# Reading a minibinder's interface with an SseB N-terminal domain protein

The target is an SseB protein N-terminal domain-containing protein from Pseudonocardiaceae.

Target sequence: MPPDITPEMRASAKSNPNTWLYVIDPLFESEADVPPWGVVGAYPVDADGEIEDDFQPNDRYRPSPQALRMPAPAGPVDELLQLIRTGHREAADLAPVLRDATLLLYARSAQEYDVLGFPDDQGRVYVPVCTSEEHVPSAWPGWRLVTGRDIAPLLDGFPLLVNPIGPISAIVPAEHLVD

Starting 74-residue minibinder: MSDEVDEDEFGIKVTLKNADEYEKAFRKSDYYYLFAERPKTEEEKKKHFNIVDEYYENVKKGKVKLKPKSSKKK

Structure prediction before any mutation:
């Protein structure tokens, strides 16, 4: 549960007796003003410079995508999805970004112009898109480029399904993509 | 963390597959660290402890000792 104590940490603690060793999320590198959710917690350092194993976790901490070692995002939408999923951005930030994003819309061929919906195992219909070629399922026969703005009026009330096979997926109701 | 997140206030749902694998990596990530003075008096120790509030007090007092991050990334 607590972050590992490295040999480098132990060596540095010897020069810092009677301190807190604050552990900082890698998203906030070189930040003088680390937000409350960027502090992982603290280890106490005793009078001899020994790190005590009494880690004091910060209950406001939100692990960043970097701290969780999520894959490097393929682009800005994937980065935003990671930040939303980890509590570093608001879900409401997604729709404006999707409206201007170039997305790969499922198509039976590159010349198909119909917007196709697909049911899940409960009969709910989604319109699948991907944020980049690397996220396109191999089973797709093809895809074509659209923006969220351009396809929004064509969804017929069905939600957009972004990156159906992950690793991070999003379901966005159609009403968020209009106006 | 679960693979699925409940619907938010806007009906937007963001789901992470294999979330348990990322939790394992969390313990071994490359973190920054820095040192700050602990409370030394019994009066200071009696205050409600919150390490984040104490961190910001030490920053305001100029008592934060920054440790340069070891550069392992290239």
């Amino acid at each position: 549960m607590p972050p590992d104590i490295t040999p480098e940490m132990r060596a540095s603690a010897k020069s810092n007796p009677n301190t807190w060793l604050y552990v900082i999320d890698p998203l906030f590198e070189s930040e003088a003003d680390v937000p409350p959710w960027g502090v992982v917690g603290a280890y106490p350092v005793d009078a001899d410079g020994e790190i005590e194993d009494d880690f004091q976790p910060n209950d406001r901490y939100r692990p960043s995508p970097q701290a969780l070692r999520m894959p490097a995002p393929a682009g800005p939408v994937d980065e935003l999805l990671q930040l939303i999923r980890t509590g570093h951005r608001e879900a409401a930030d997604l729709a404006p970004v999707l409206r201007d994003a170039t997305l790969l819309l499922y198509a039976r061929s590159a010349q198909e112009y119909d917007v196709l919906g697909f049911p899940d195992d409960q009969g709910r219909v989604y319109v699948p898109v991907c944020t980049s070629e690397e996220h396109v399922p191999s089973a797709w026969p093809g895809w074509r480029l659209v923006t969220g703005r351009d396809i929004a009026p064509l969804l017929d009330g069905f939600p957009l399904l972004v990156n159906p096979i992950g690793p991070i997926s999003a379901i966005v109701p159609a009403e968020h993509l209009v106006d | 963390m679960s693979d699925e997140v409940d619907e938010d206030e806007f009906g937007i749902k963001v789901t992470l597959k294999n979330a348990d694998e990322y939790e394992k990596a969390f313990r071994k990530s490359d973190y920054y660290y820095l040192f700050a003075e602990r409370p030394k008096t019994e009066e200071e120790k009696k205050k409600h402890f919150n390490i984040v509030d104490e961190y910001y007090e030490n920053v305001k007092k100029g008592k934060v000792k920054l440790k340069p991050k070891s550069s392992k990334k290239k």

The site is broad. The binder's second strand pairs with the target backbone at S169 and I171, while its third strand runs along target W20, Y22 and I24. Between them, the binder's first helix lies against target L68 and R69. Its third helix covers target V34, P36 and N58.

All structures and outcomes here are computed, with nothing measured at the bench. Each design is compared with the reference, the best sequence up to that point.

## The second strand and first helix

What does L16Y do in the binder's second strand?

Prediction: The modelled interface deteriorates, so leucine stays. Binder L16 nestles among target M70, R85 and I168. Tyrosine may be too bulky or polar for that space, but this design cannot be placed reliably on the target, leaving its contacts unknown.

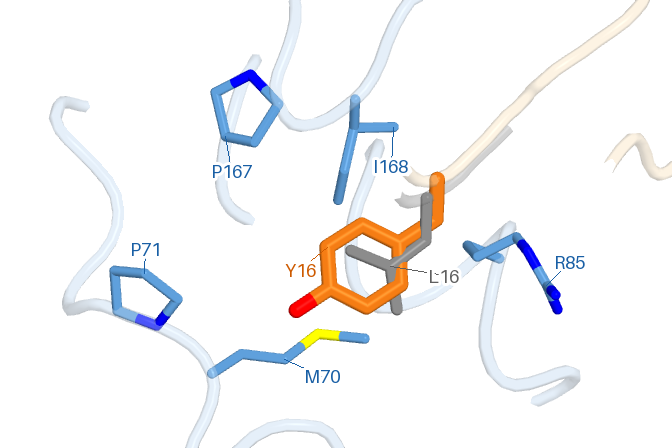
L16Y, with the old side chain in gray, the new one in orange, and target residues including M70, R85 and I168 in blue. Only one of the repeated predictions is pictured each time, with dashes for its possible hydrogen bonds; the text counts only contacts that most of the models share.

How does Y22F fare in the binder's first helix?

Prediction: The modelled interface holds steady, and the reference keeps tyrosine. Either ring rests against target L68, R69, M70 and P71, which suggests that the hydroxyl adds little.

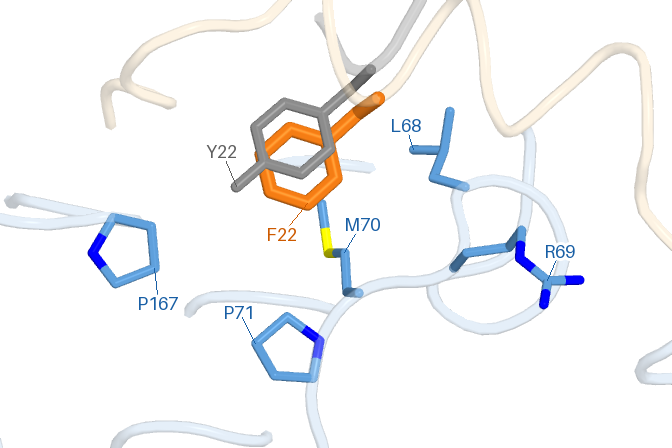
Binder Y22F beside target L68, R69, M70 and P71.

What about R27Q, further along that helix?

Prediction: There is no clear gain or loss, and arginine remains. Binder R27 forms a salt bridge with target D4. Glutamine gives that up, but preserves the backbone hydrogen bond to D4 and touches target M1, so the charge appears dispensable.

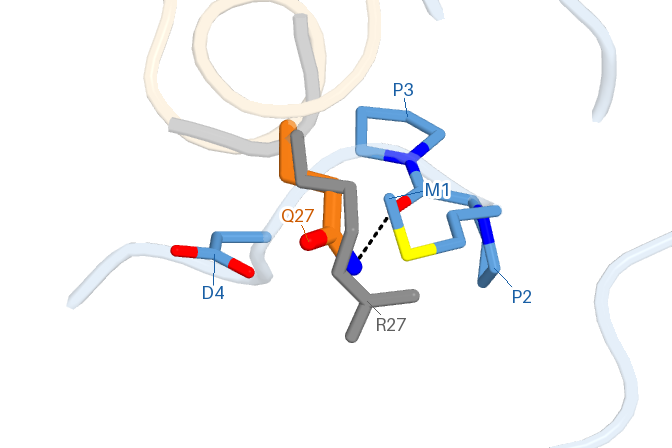
R27Q near target M1, P2, P3 and D4.

## The loops flanking the third strand

What follows from S29L, in the binder loop after the first helix?

Prediction: The substitution is predicted to destabilize the complex and is dropped. Binder S29 sits against target A67 and hydrogen-bonds to its backbone. A leucine side chain cannot make that bond, a plausible cost, although the new arrangement is too uncertain to inspect.

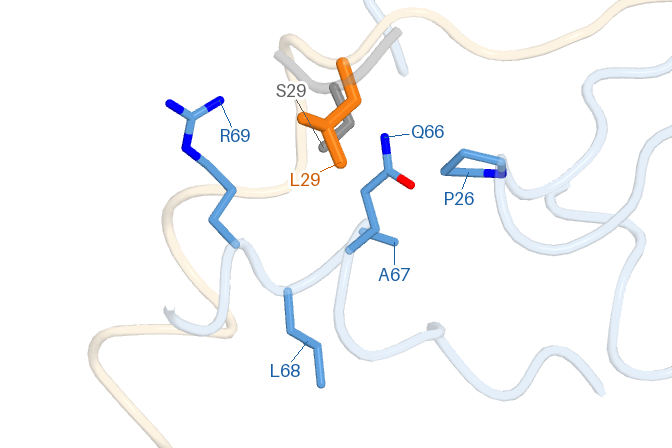
S29L with target Q66, A67, L68 and R69.

Does E37D, just beyond the binder's third strand, make a difference?

Prediction: The modelled interface is about the same, so the reference stands. Both glutamate and the shorter aspartate only graze target N18, T19 and W20, probably leaving little for side-chain length to affect.

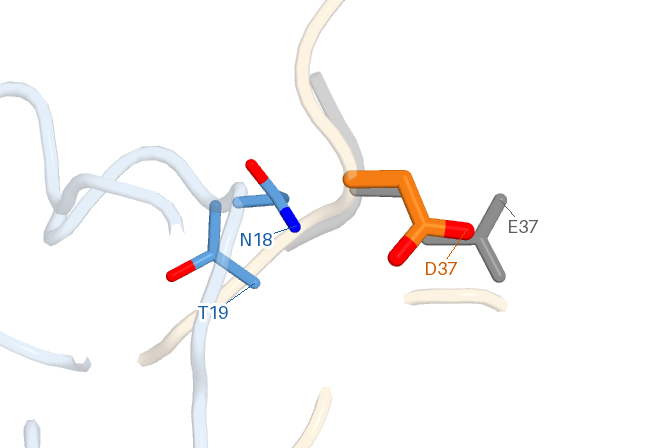
E37D next to target N18 and T19.

Back in the earlier loop, how does S29W compare?

Prediction: It brings a predicted loss, and serine is retained. No dependable placement emerges for the tryptophan design. Together with leucine, it suggests that the spot beside target A67 suits a small hydrogen-bonding residue better than a large hydrophobic one.

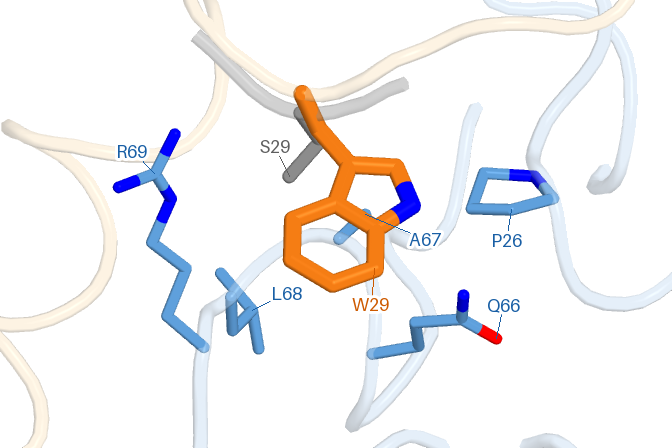
S29W with target P26, Q66, A67 and R69.

What happens with R38K, in the loop after the third strand?

Prediction: The complex is predicted to be about as stable, and arginine stays. Like binder R38, lysine lies along target N18, T19 and W20 and hydrogen-bonds to the backbone of V45. Contact with target P44 and a backbone bond to N18 disappear, yet either long, basic side chain seems adequate.

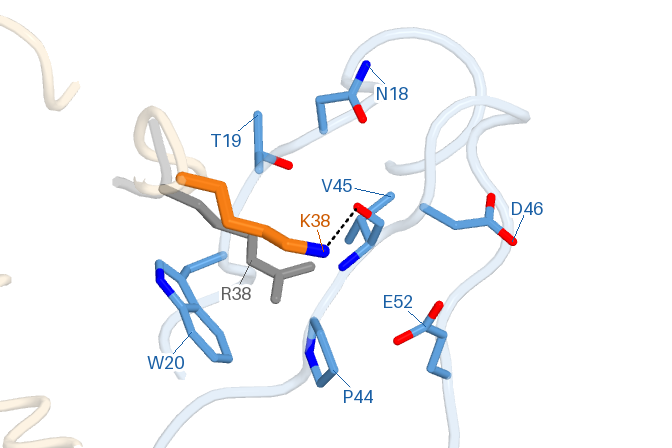
R38K among target N18, T19, W20, P44 and V45.

## Side chains on the paired strands

How does the binder's second strand respond to K13V?

Prediction: Little changes in the modelled interface, so lysine is kept. Valine loses lysine's side-chain contact with target I171 but maintains the backbone hydrogen bond. Strand pairing may be this position's main contribution.

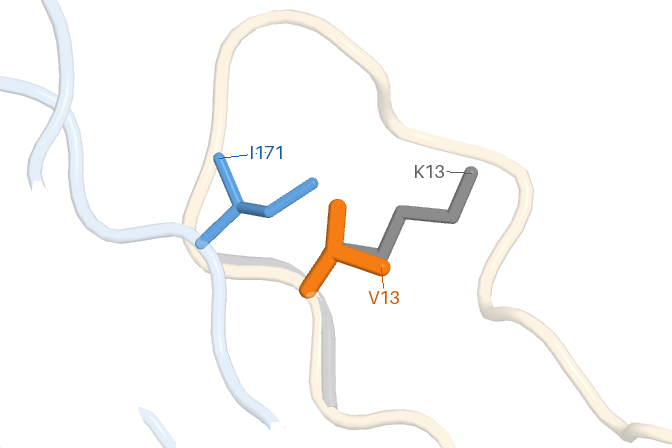
K13V opposite target I171.

And what does L34A do in the third strand?

Prediction: The modelled interface improves greatly, and this design becomes the reference. Binder L34 presses against target Y22 and I24, whereas alanine retains only the backbone bond to Y22. Meanwhile, binder Y55 gains contact with target I24 and a hydrogen bond to the backbone of target E31. Some contacts elsewhere go, including the salt bridge from binder K28 to target D4. One reading is that leucine crowds the interface, and trimming it lets the third helix settle.

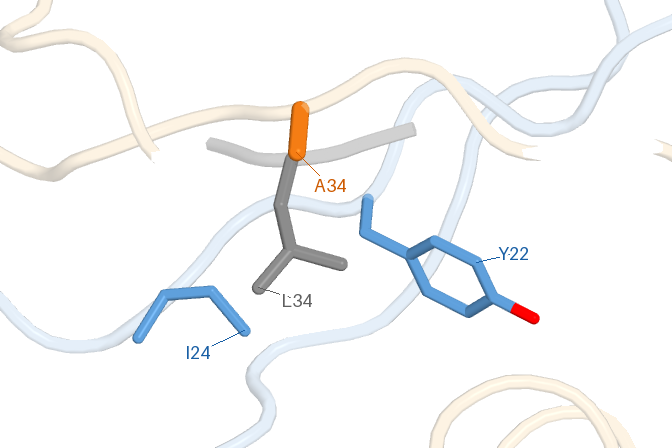
L34A facing target Y22 and I24.

## The third helix and first strand

With L34A in place, what does E54N do in the binder's third helix?

Prediction: It is predicted to stabilize the complex and joins the reference. Binder E54 touches and hydrogen-bonds to target W20, while asparagine bonds to target Y22 instead. Binder I51 also comes into contact with that tyrosine. The shorter, neutral amide may fit this aromatic patch more comfortably than a charged carboxylate.

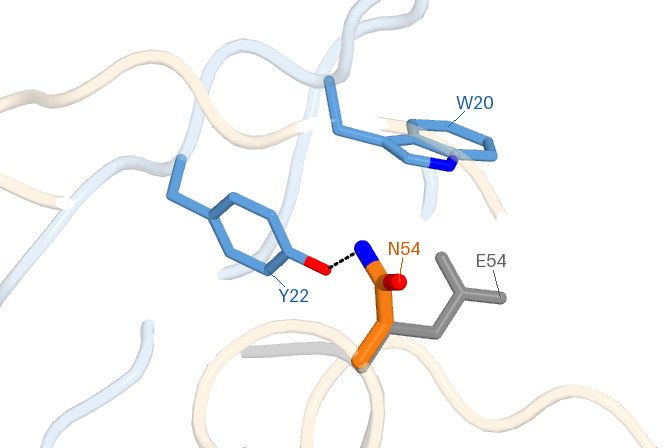
E54N alongside target W20 and Y22.

What is the effect of D6L in the binder's first strand?

Prediction: The result is a predicted gain, carried forward with L34A/E54N. Aspartate hardly reaches target I84 and R85, but leucine rests against R85. Arginine has a hydrocarbon stretch beneath its charged tip, which may explain why a nonpolar neighbor suits it.

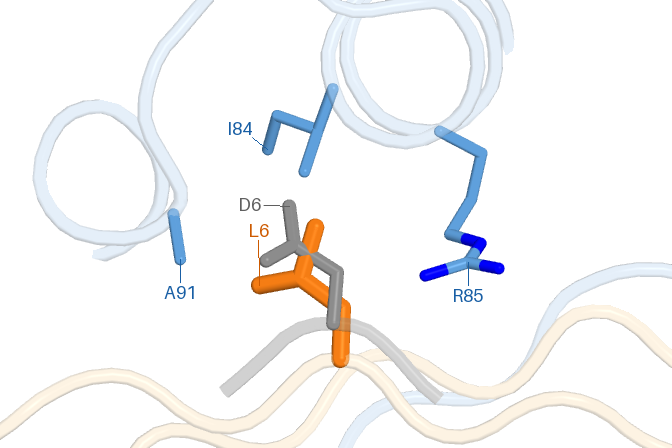
D6L near target I84, R85 and A91.

How does Y56Q play out in the third helix?

Prediction: The modelled interface deteriorates, and the reference retains tyrosine. Binder Y56 leans on target P36 and hydrogen-bonds to the backbone of target V34. Glutamine merely brushes both. It probably lacks the ring's reach and flat surface, and new contacts from binder Y55 and V59 apparently do not compensate.

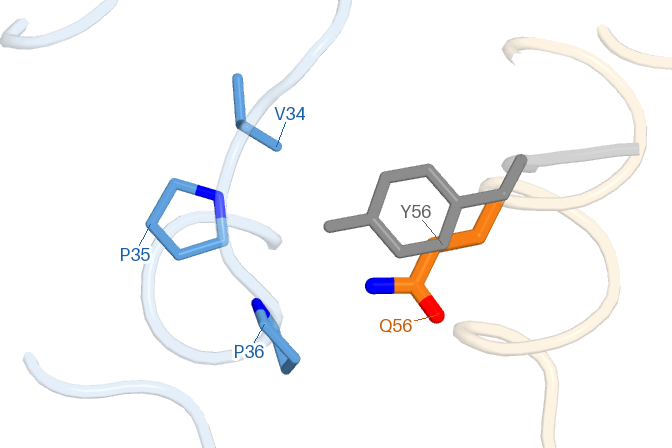
Y56Q beside target V34, P35 and P36.

## The third strand's C-terminal end

What comes of F35L in the binder's third strand?

Prediction: The predicted loss is large, so phenylalanine stays. Binder F35 occupies a pocket formed by target S12, A13, N16, L21 and V45. With leucine, the binder shifts and this residue lies by target Y61 and P63 instead. The ring seems to anchor the arrangement in a way that a smaller hydrophobic group cannot.

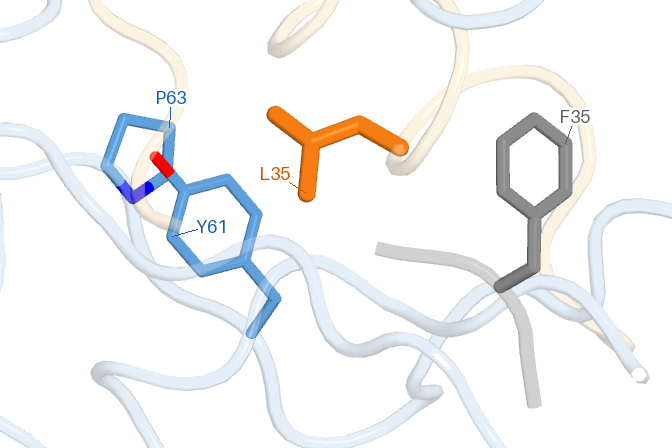
F35L with target Y61 and P63, the old binder superimposed on the new pose.

Next door, what does A36K do?

Prediction: It is predicted to destabilize the complex sharply and is not kept. Both alanine and lysine make a backbone bond with target W20 and touch target Y22. Elsewhere, binder Y32 loses its hydrogen bond to target E29. These contacts do not explain so large an effect, though confining a long, charged side chain could be costly.

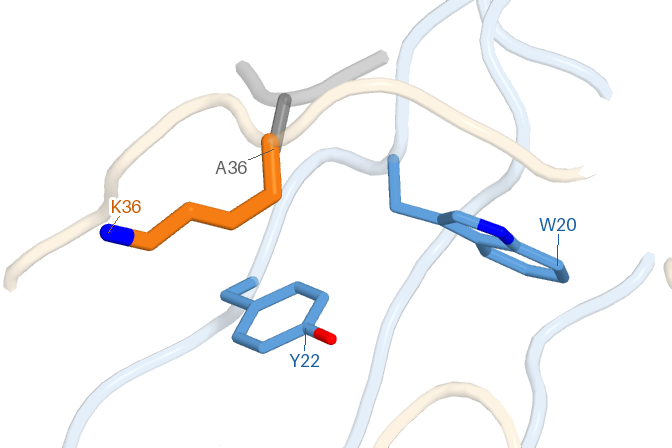
A36K against target W20 and Y22.

How does F35R fare in the same strand?

Prediction: The modelled interface deteriorates, leaving the reference unchanged. Arginine hydrogen-bonds to target S12 and N16 but gives up the ring's contacts with A13, L21 and V45. As with leucine, the likely problem is that it fails to fill the pocket as phenylalanine does.

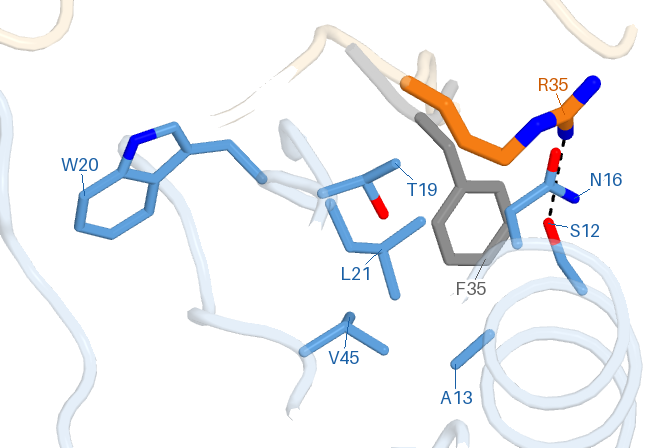
F35R among target S12, A13, N16, L21 and V45.

## What this target wants from a binder

The best design overall is D6L/L34A/E54N, a large predicted gain over the start, with a confidently modelled interface.

Final sequence: MSDEVLEDEFGIKVTLKNADEYEKAFRKSDYYYAFAERPKTEEEKKKHFNIVDNYYENVKKGKVKLKPKSSKKK

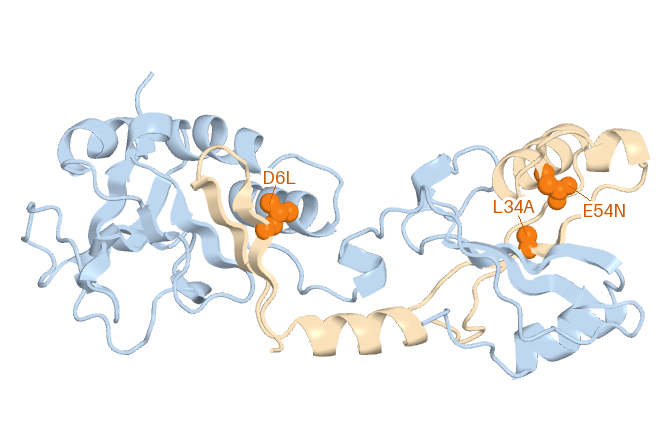
The whole final complex, with the target in pale blue, the binder in pale orange, and the side chains changed by D6L/L34A/E54N as orange spheres.

The predictions favor a binder that pairs backbones with the target around W20–I24 and S169–I171. On the binder's third strand, they favor a pocket-filling phenylalanine at 35 between small alanines at 34 and 36. In its third helix, they prefer neutral N54 bonding to target Y22, and aromatic Y56 reaching target V34 and P36. Leucines at binder positions 6 and 16 suit the surface around target R85, while small, polar binder S29 suits target A67.

Binder positions 13, 22, 27, 37 and 38 each tolerate the one alternative tried. The predictions argue against bulk at 29 or 34, tyrosine at 16, lysine at 36, and trading away the aromatic rings at 35 or 56.